# A Nanobody Against Virulence Activator Alpha: Learning a Binding Site One Mutation at a Time

## The target and the starting design

The target was virulence activator alpha from *Micromonospora pisi*; the sequence used may be only one domain of the protein. The binder was a nanobody, a single antibody domain that reaches its target mainly through three loops, CDR1, CDR2 and CDR3. Every structure and every verdict on binding below was computed, not measured in a laboratory. Residues are numbered sequentially along each chain.

Target sequence: MNSADPQRMAAVYRSLAEQAAATLTAFEEELDWMRAEGYDDTTHPKFGNYAVLRFGVESQRVMREWTSWLASRL

Starting design: QVQLVESGGGLVQAGGSLRLSCAASGSNSKIYSMGWYRQAPGKQREVVATSMTSFLLRYADSVKGRFTISRDNDKNTVDLQMNNLKPEDTADYYCRALLRVAFLLYLLYWGQGTQVTVSS

## The site

The target's site was mostly helical and mixed in character. Leu16, Ala22, Ala26, Phe27, Trp33, Met34, Phe55 and Met63 offered greasy surface. Gln19, Thr23, Asn49, Ser59 and Gln60 were polar, Glu29 and Glu30 carried negative charge, and Tyr39 and Lys46 lay in loops.

In the starting model, the binder's Tyr32 in CDR1 packed on Phe27. In CDR2, Met52 packed on Glu30 and Met34, Leu56 on Tyr39, Lys46 and Asn49, and Arg58 formed a salt bridge with Glu30 while packing on Trp33. CDR3 supplied Leu98, Leu104, Tyr106, Leu107 and Leu108. Each trial below changed the current lead, meaning the best design so far.

## Trial 1: M52L and L105I

M52L changed a CDR2 residue that packed on the target's Glu30 and Met34. L105I changed a CDR3 residue that only grazed Leu16. The doubly mutated binder was predicted to bind the target more tightly than the starting design, and it became the current lead.

Leu52 kept just a light touch on Met34, Ile105 grazed Leu16 and Gln19, and Leu108 lost its packing on Ala22. These contacts do not explain the gain, and the two mutations were not separated.

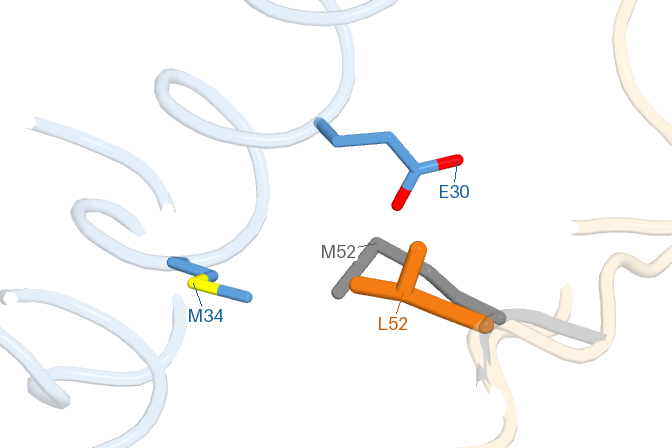
Close-up of M52L near the target's Glu30 and Met34, with the old side chain in gray, the new one in orange and the target's residues in blue. Throughout, dashed lines are the polar contacts of just the one model drawn; a bond that most other predictions lack is treated as absent in the text.

## Trial 2: T50Y and R58M

Both mutations fell in CDR2. Thr50 lightly touched Glu30; Arg58 held its salt bridge with Glu30 and packed on Trp33. For this variant, predicted affinity for the target fell, and the current lead stayed in place.

Tyr50 now packed on Trp33, and Met58 on Trp33 and Glu37. Elsewhere in the binder, Ser33 gained a hydrogen bond to Glu30, Tyr37 packed on Glu29 and Val47 on Trp33. A likely reason for the loss is that methionine, being uncharged, could not replace arginine's salt bridge.

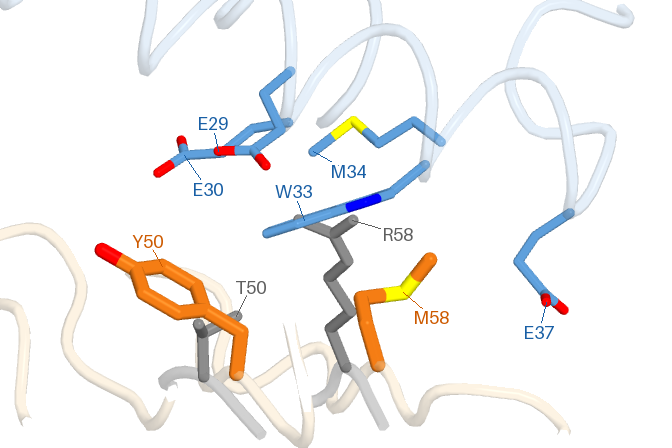
Close-up of R58M and T50Y, with the target's Glu29, Glu30, Trp33, Met34 and Glu37.

## Trial 3: L56F and R58S

Leu56 packed on the target's Tyr39 and Asn49 in the current lead, and Arg58 was still paired with Glu30 and packed on Trp33. With L56F and R58S together, the predicted interaction was severely undermined, and the lead was kept.

The model offered no trustworthy placement for this variant, so its new contacts cannot be read. Serine is small and uncharged, so losing arginine's charge and reach probably contributed, though L56F may have done harm too.

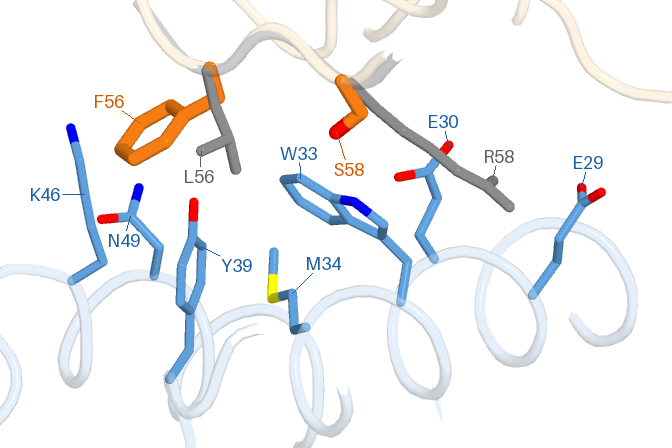
Close-up of R58S and L56F, with the variant laid onto the earlier design's pose, near the target's Glu29, Glu30, Trp33, Met34, Tyr39, Lys46 and Asn49.

## Trial 4: L56M and I105L

L56M altered the residue packed on Tyr39 and Asn49. I105L returned position 105 to leucine, replacing an isoleucine that grazed Leu16 and Gln19. Against the current lead, this variant was predicted to be weaker, and it was set aside.

Met56 kept both old partners and added Met34, Leu105 packed more fully on Leu16, and the backbone of Phe55 gained a hydrogen bond to Lys46. More contact accompanied a poorer prediction, so the contacts do not account for the result.

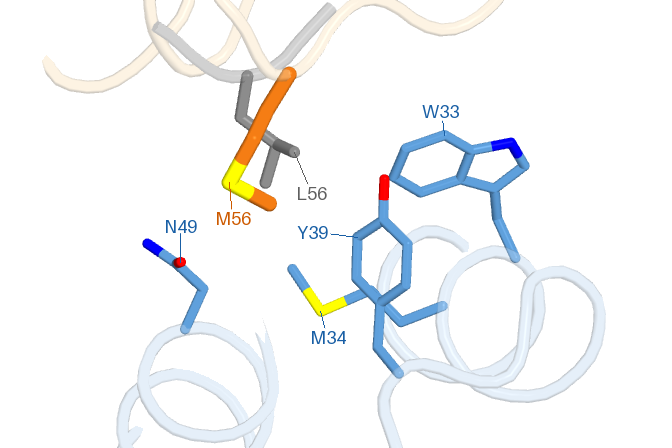
Close-up of L56M, with the target's Trp33, Met34, Tyr39 and Asn49.

## Trial 5: L56M, R58I and L104D

Here L56M came with two further mutations. R58I replaced the arginine that bridged to Glu30 and packed on Trp33. L104D replaced a CDR3 leucine that packed on Ser59 and Met63 while its backbone hydrogen-bonded to Gln60. Think of the trio as a large predicted downgrade to binding; the lead did not change.

No reliable pose emerged to show what the new residues did. Losing a positive charge beside Glu30 and placing a negative one near Met63 both look unfavorable, but the trial cannot divide the blame.

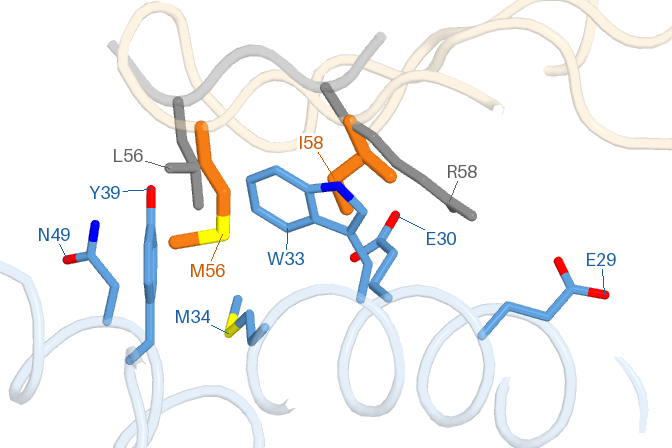
Close-up of L56M and R58I, with the target's Glu29, Glu30, Trp33, Met34, Tyr39 and Asn49.

## Trial 6: T50S, R58Y and L98I

T50S changed a residue that grazed Glu30, R58Y the residue that bridged to Glu30 and packed on Trp33, and L98I a CDR3 residue packed on Phe27. The variant was predicted to bind the target far less tightly than the current lead, which remained.

Ser50 packed on Trp33, Tyr58 on Trp33 and Glu37, and Ile98 still on Phe27. Ser33 gained a hydrogen bond to Glu30, Val47 packed on Trp33, and the binder's Arg96 formed its own salt bridge with Glu30. That new bridge apparently did not make up for the one lost at position 58.

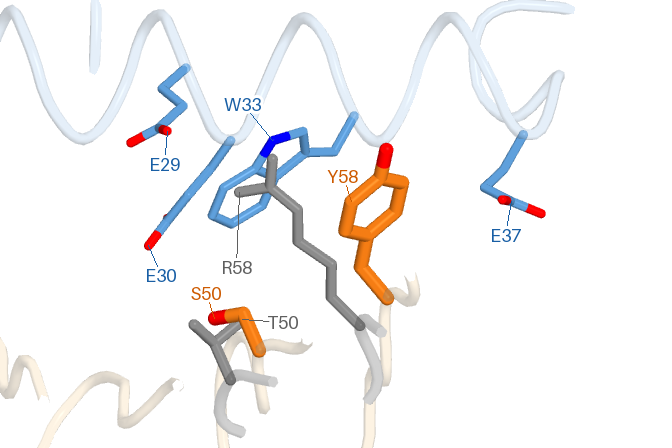
Close-up of R58Y and T50S, with the target's Glu29, Glu30, Trp33 and Glu37.

## Trial 7: L56I, L104F and L107K

Leu56 packed on Tyr39 and Asn49, Leu104 on Ser59 and Met63 with its backbone bonded to Gln60, and Leu107 on Gln19. With all three replaced, predicted affinity stayed about level, and the existing lead was retained.

Ile56 reached Trp33, Tyr39, Lys46 and Asn49. Phe104 kept its earlier contacts and added Phe55, while Lys107 only brushed Gln19. Gains at the first two positions may have offset a loss at the third, but the trial cannot show this.

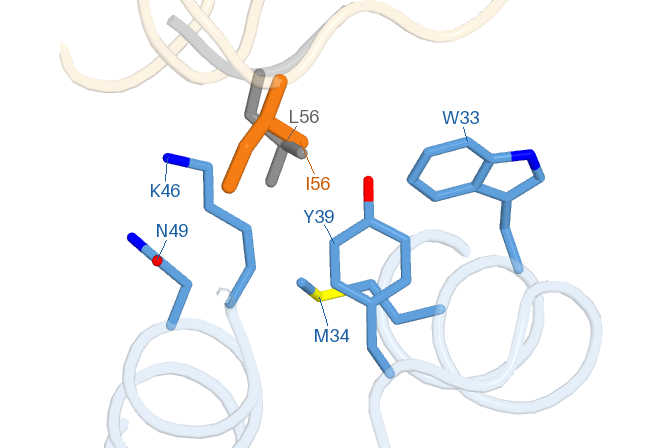
Close-up of L56I, with the target's Trp33, Met34, Tyr39, Lys46 and Asn49.

## Trial 8: F55L, R58H and L98I

Phe55, in CDR2, made no steady contact with the target. Arg58 made its salt bridge with Glu30 and packed on Trp33, and Leu98 packed on Phe27. Due to these three mutations, the interaction was predicted to be undermined, and the lead stood.

Leu55 lightly touched Lys46, His58 kept Trp33 but not the salt bridge, and Ile98 only skimmed Ala26 and Phe27. Leu108 regained packing on Ala22. The missing salt bridge is again a plausible cause, though not an isolated one.

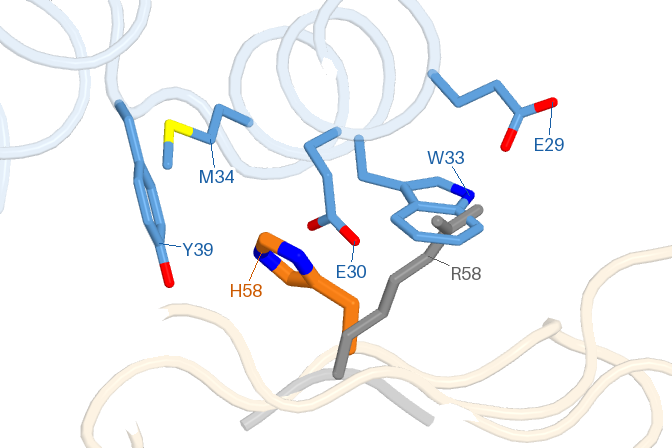
Close-up of R58H, with the target's Glu29, Glu30, Trp33, Met34 and Tyr39.

## Trial 9: F55Y and L104D

F55Y changed the residue without a steady partner. L104D changed the one packed on Ser59 and Met63, whose backbone was bonded to Gln60. Compared with the current lead, the pair was predicted to be weaker and was not carried forward.

Tyr55 lightly touched Lys46. Asp104 kept the backbone hydrogen bond to Gln60 but lost the packing. A charged side chain is poorly suited to packing against methionine, which probably explains at least part of the loss.

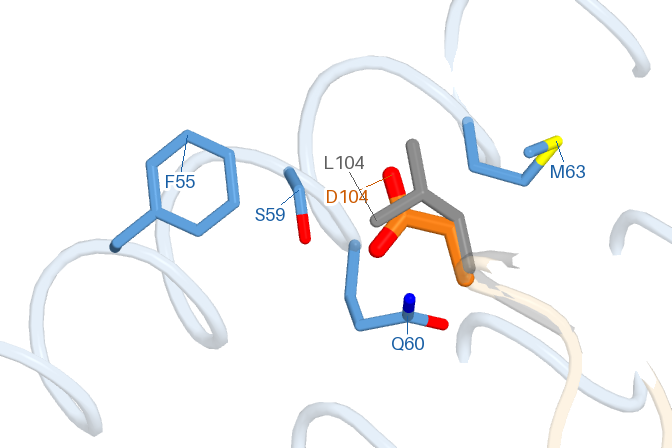
Close-up of L104D, with the target's Phe55, Ser59, Gln60 and Met63.

## Trial 10: L56Y, L57Y and Y106V

Leu56 packed on Tyr39 and Asn49, its neighbor Leu57 grazed Trp33, and Tyr106 in CDR3 packed on Thr23, Phe27 and Gln60. Think of this combination as a severe predicted downgrade to binding; the lead was unchanged.

The modelled pose was too uncertain to interpret. Valine is smaller than tyrosine and lacks its aromatic ring, so lost packing at position 106 is one possible cause, but two added tyrosines confound it.

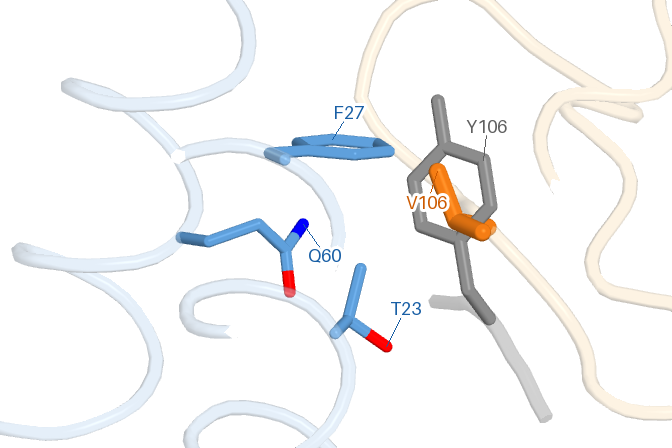
Close-up of Y106V, with the target's Thr23, Phe27 and Gln60.

## Trial 11: Y32L, F55N and Y106M

Tyr32 packed on Phe27, Phe55 had no steady contact, and Tyr106 packed on Thr23, Phe27 and Gln60. The triple variant was predicted to bind the target less tightly than the current lead, so it was dropped.

The binder settled in a shifted pose. Leu32 packed on Asn49, Met106 on Phe27, Val52 and Leu53, and Asn55 still had no steady partner. Ser33 gained a hydrogen bond to Glu30, Thr50 packed on Trp33 and Leu52 on Met34. In exchange, Leu104 lost Ser59 and its bond to Gln60, and Leu107 lost Gln19. Removing two aromatic side chains near Phe27 may have loosened the original arrangement.

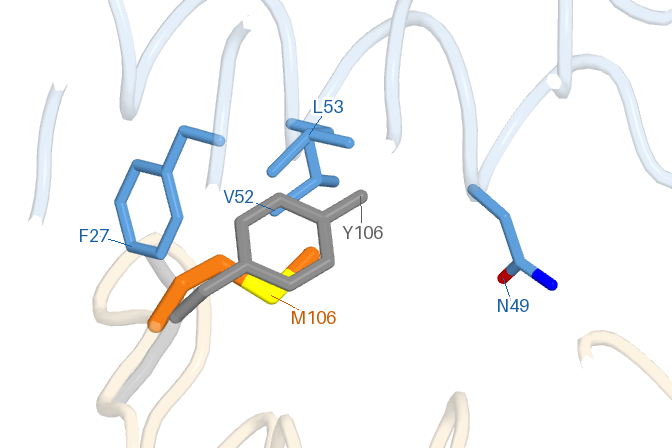
Close-up of Y106M, with the old binder laid onto the new pose, near the target's Phe27, Asn49, Val52 and Leu53.

## Trial 12: F55G and R58S

F55G removed a side chain that had no steady contact, and R58S removed the one that bridged to Glu30 and packed on Trp33. For this variant, predicted affinity fell steeply, and the lead held.

Once more, no dependable pose was available. The loss fits the removal of arginine's charge and bulk, although glycine at position 55 could also have mattered.

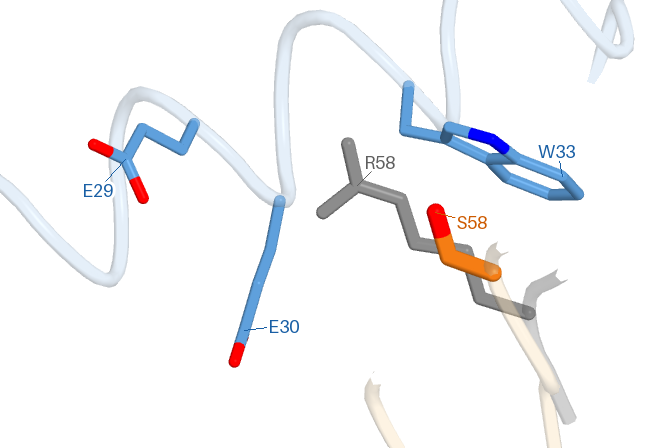
Close-up of R58S, with the target's Glu29, Glu30 and Trp33.

## Trial 13: L57M and L107V

Leu57 grazed Trp33, and Leu107 packed on Gln19. With L57M and L107V in place, the predicted interaction was essentially undisturbed, and the lead was kept.

Met57 still grazed Trp33, and Val107 touched Gln19 only lightly. Both replacements were uncharged and nonpolar, so the character of these positions changed little.

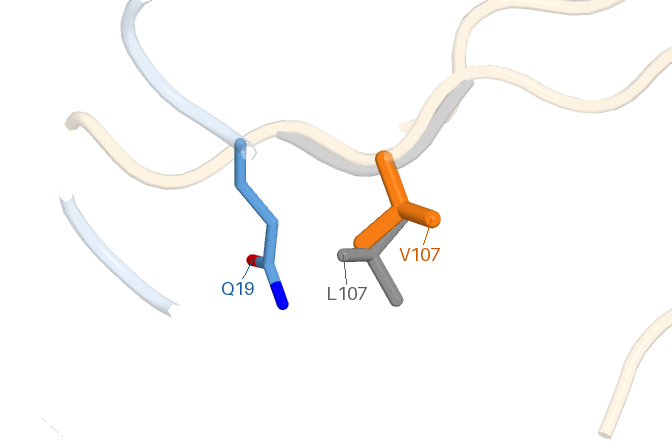
Close-up of L107V, with the target's Gln19.

## Trial 14: Y32F, F55M and L107Y

Tyr32 packed on Phe27, Phe55 lacked a steady partner, and Leu107 packed on Gln19. Set against the current lead, the variant was predicted to be about equivalent, so nothing was carried forward.

Phe32 still packed on Phe27, Met55 lightly touched Lys46, and Tyr107 still packed on Gln19. Phenylalanine keeps tyrosine's aromatic ring, which probably helped preserve the contact at position 32.

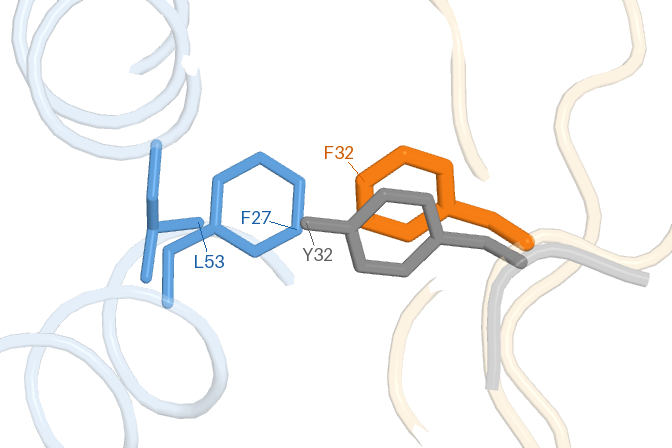
Close-up of Y32F, with the target's Phe27 and Leu53.

## Trial 15: L104I and L108I

Leu104 packed on Ser59 and Met63, with its backbone bonded to Gln60, and Leu108 grazed Ala22 and Ala26. Think of this pair as a predicted downgrade to binding; the lead remained.

Ile104 kept every one of those contacts, Ile108 packed more firmly on Ala22, and the binder's Phe103 gained packing on Phe55. Nothing in these contacts explains the weaker prediction.

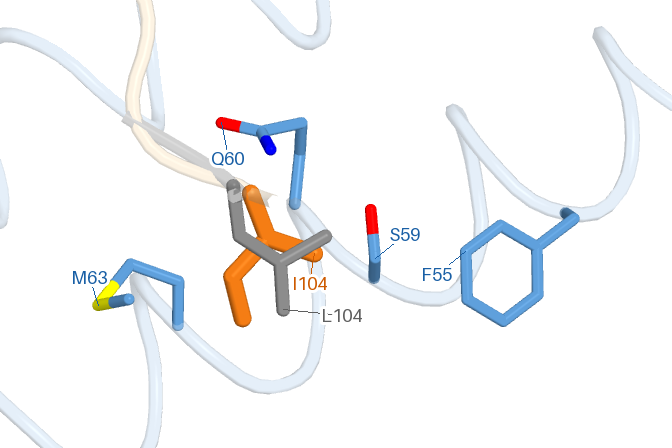
Close-up of L104I, with the target's Phe55, Ser59, Gln60 and Met63.

## Trial 16: Y32H, T53P and L104F

Tyr32 packed on Phe27, Thr53 in CDR2 made no steady contact, and Leu104 packed on Ser59 and Met63 with its backbone bonded to Gln60. The triple variant was predicted to bind the target more tightly than the current lead, and it took over that role.

His32 still packed on Phe27, and Pro53 remained without a steady partner. Phe104 held its old contacts and added Phe55. The larger aromatic side chain may have helped, but L104F had also appeared in the level result of Trial 7, so the credit stays shared.

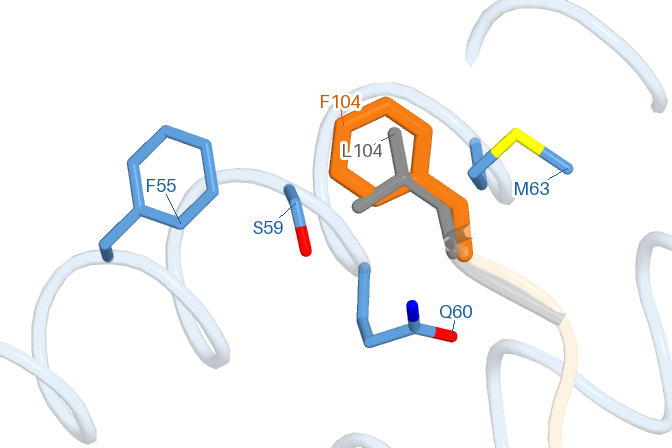
Close-up of L104F, with the target's Phe55, Ser59, Gln60 and Met63.

## Trial 17: Y106L and L107G

In the new lead, Tyr106 packed on Thr23, Phe27 and Gln60, and Leu107 on Gln19. For the Y106L, L107G variant, predicted affinity fell, and the lead was retained.

The pose shifted again. Leu106 packed on Phe27, Val52 and Leu53, while Gly107 had no steady contact. His32 exchanged Phe27 for Met34 and Asn49, and Ser33 gained a hydrogen bond to Glu30, but Leu98 lost Thr23 and Phe104 lost Ser59. Leucine lacks tyrosine's aromatic ring and hydroxyl, which may have weakened the original hold.

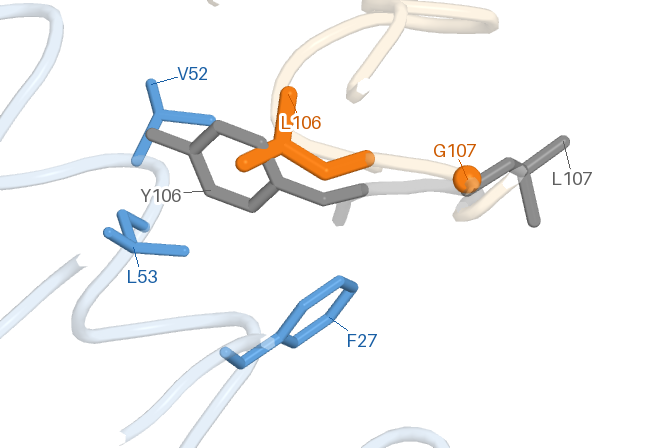
Close-up of Y106L and L107G, with the old binder laid onto the new pose, near the target's Phe27, Val52 and Leu53.

## Trial 18: L98I and F104L

Leu98 packed on Thr23 and Phe27. Phe104 packed on Phe55, Ser59 and Met63, with its backbone bonded to Gln60. Due to L98I and F104L together, the interaction was predicted to be reinforced, and this variant became the lead.

Ile98 kept Phe27 but not Thr23. Leu104 kept Phe55, Ser59 and the backbone bond, but not Met63. The contacts thinned slightly, so they do not explain the improvement.

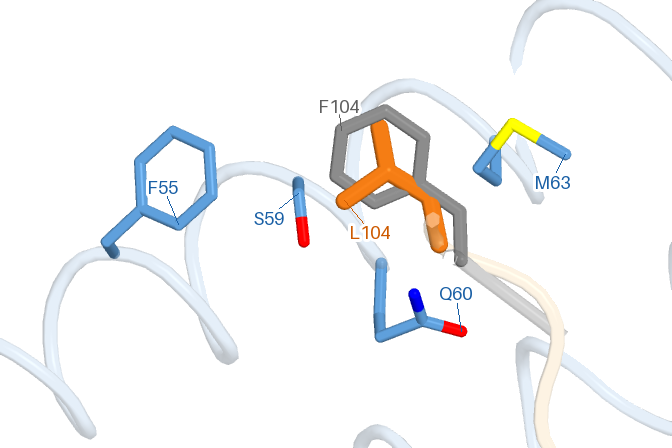
Close-up of F104L, with the target's Phe55, Ser59, Gln60 and Met63.

## The final design

The variant from Trial 18 was the best overall, predicted to bind far more tightly than the starting design. It carried Y32H, M52L, T53P, L98I and L105I; position 104 had returned to its original leucine. Its modelled interface, held with moderate confidence, also included a salt bridge from Arg96 to Glu30, alongside the one from Arg58.

Final design: QVQLVESGGGLVQAGGSLRLSCAASGSNSKIHSMGWYRQAPGKQREVVATSLPSFLLRYADSVKGRFTISRDNDKNTVDLQMNNLKPEDTADYYCRAILRVAFLIYLLYWGQGTQVTVSS

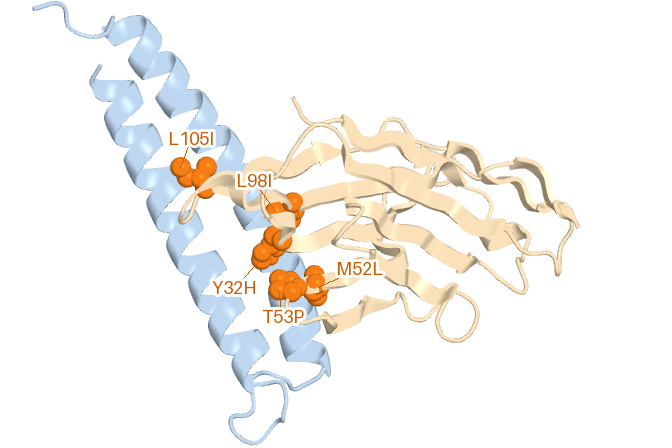
The whole final complex, with the target in pale blue, the binder in pale orange and the side chains that differ from the start shown as orange spheres.

## What this target wants from a binder

The predictions most consistently favored arginine at position 58, where a long, positively charged side chain could pair with Glu30 and pack on Trp33. Methionine, serine, isoleucine, tyrosine and histidine all appeared there in weaker variants, though always alongside other mutations. Tyrosine at 106 was the next clearest preference: valine, methionine and leucine each came with a loss, again in company.

Position 104 favored an uncharged, greasy side chain facing Phe55, Ser59 and Met63. Leucine and phenylalanine both appeared in leads, whereas aspartate appeared only in weaker variants. Isoleucine there also accompanied a loss, but L108I was present. Position 32 accepted tyrosine, phenylalanine or histidine, all packing on Phe27, while leucine came with a shifted pose.

Some positions gave softer lessons. Position 107 tolerated lysine, valine and tyrosine in variants that held level, so its packing on Gln19 seemed less critical; glycine was tried only beside Y106L. Isoleucine at 105 was favored in both directions of exchange, but never alone. Isoleucine at 98 appeared in losing and winning variants alike, so its value seemed to depend on its companions.

For this target, then, the predictions favor keeping the positive charge opposite Glu30, the tyrosine near Phe27 and a greasy residue at 104. They advise against acid at 104 and against trading Arg58 for a neutral side chain. They also warn against judging a design by added contacts alone, since several variants gained contacts and still fared worse.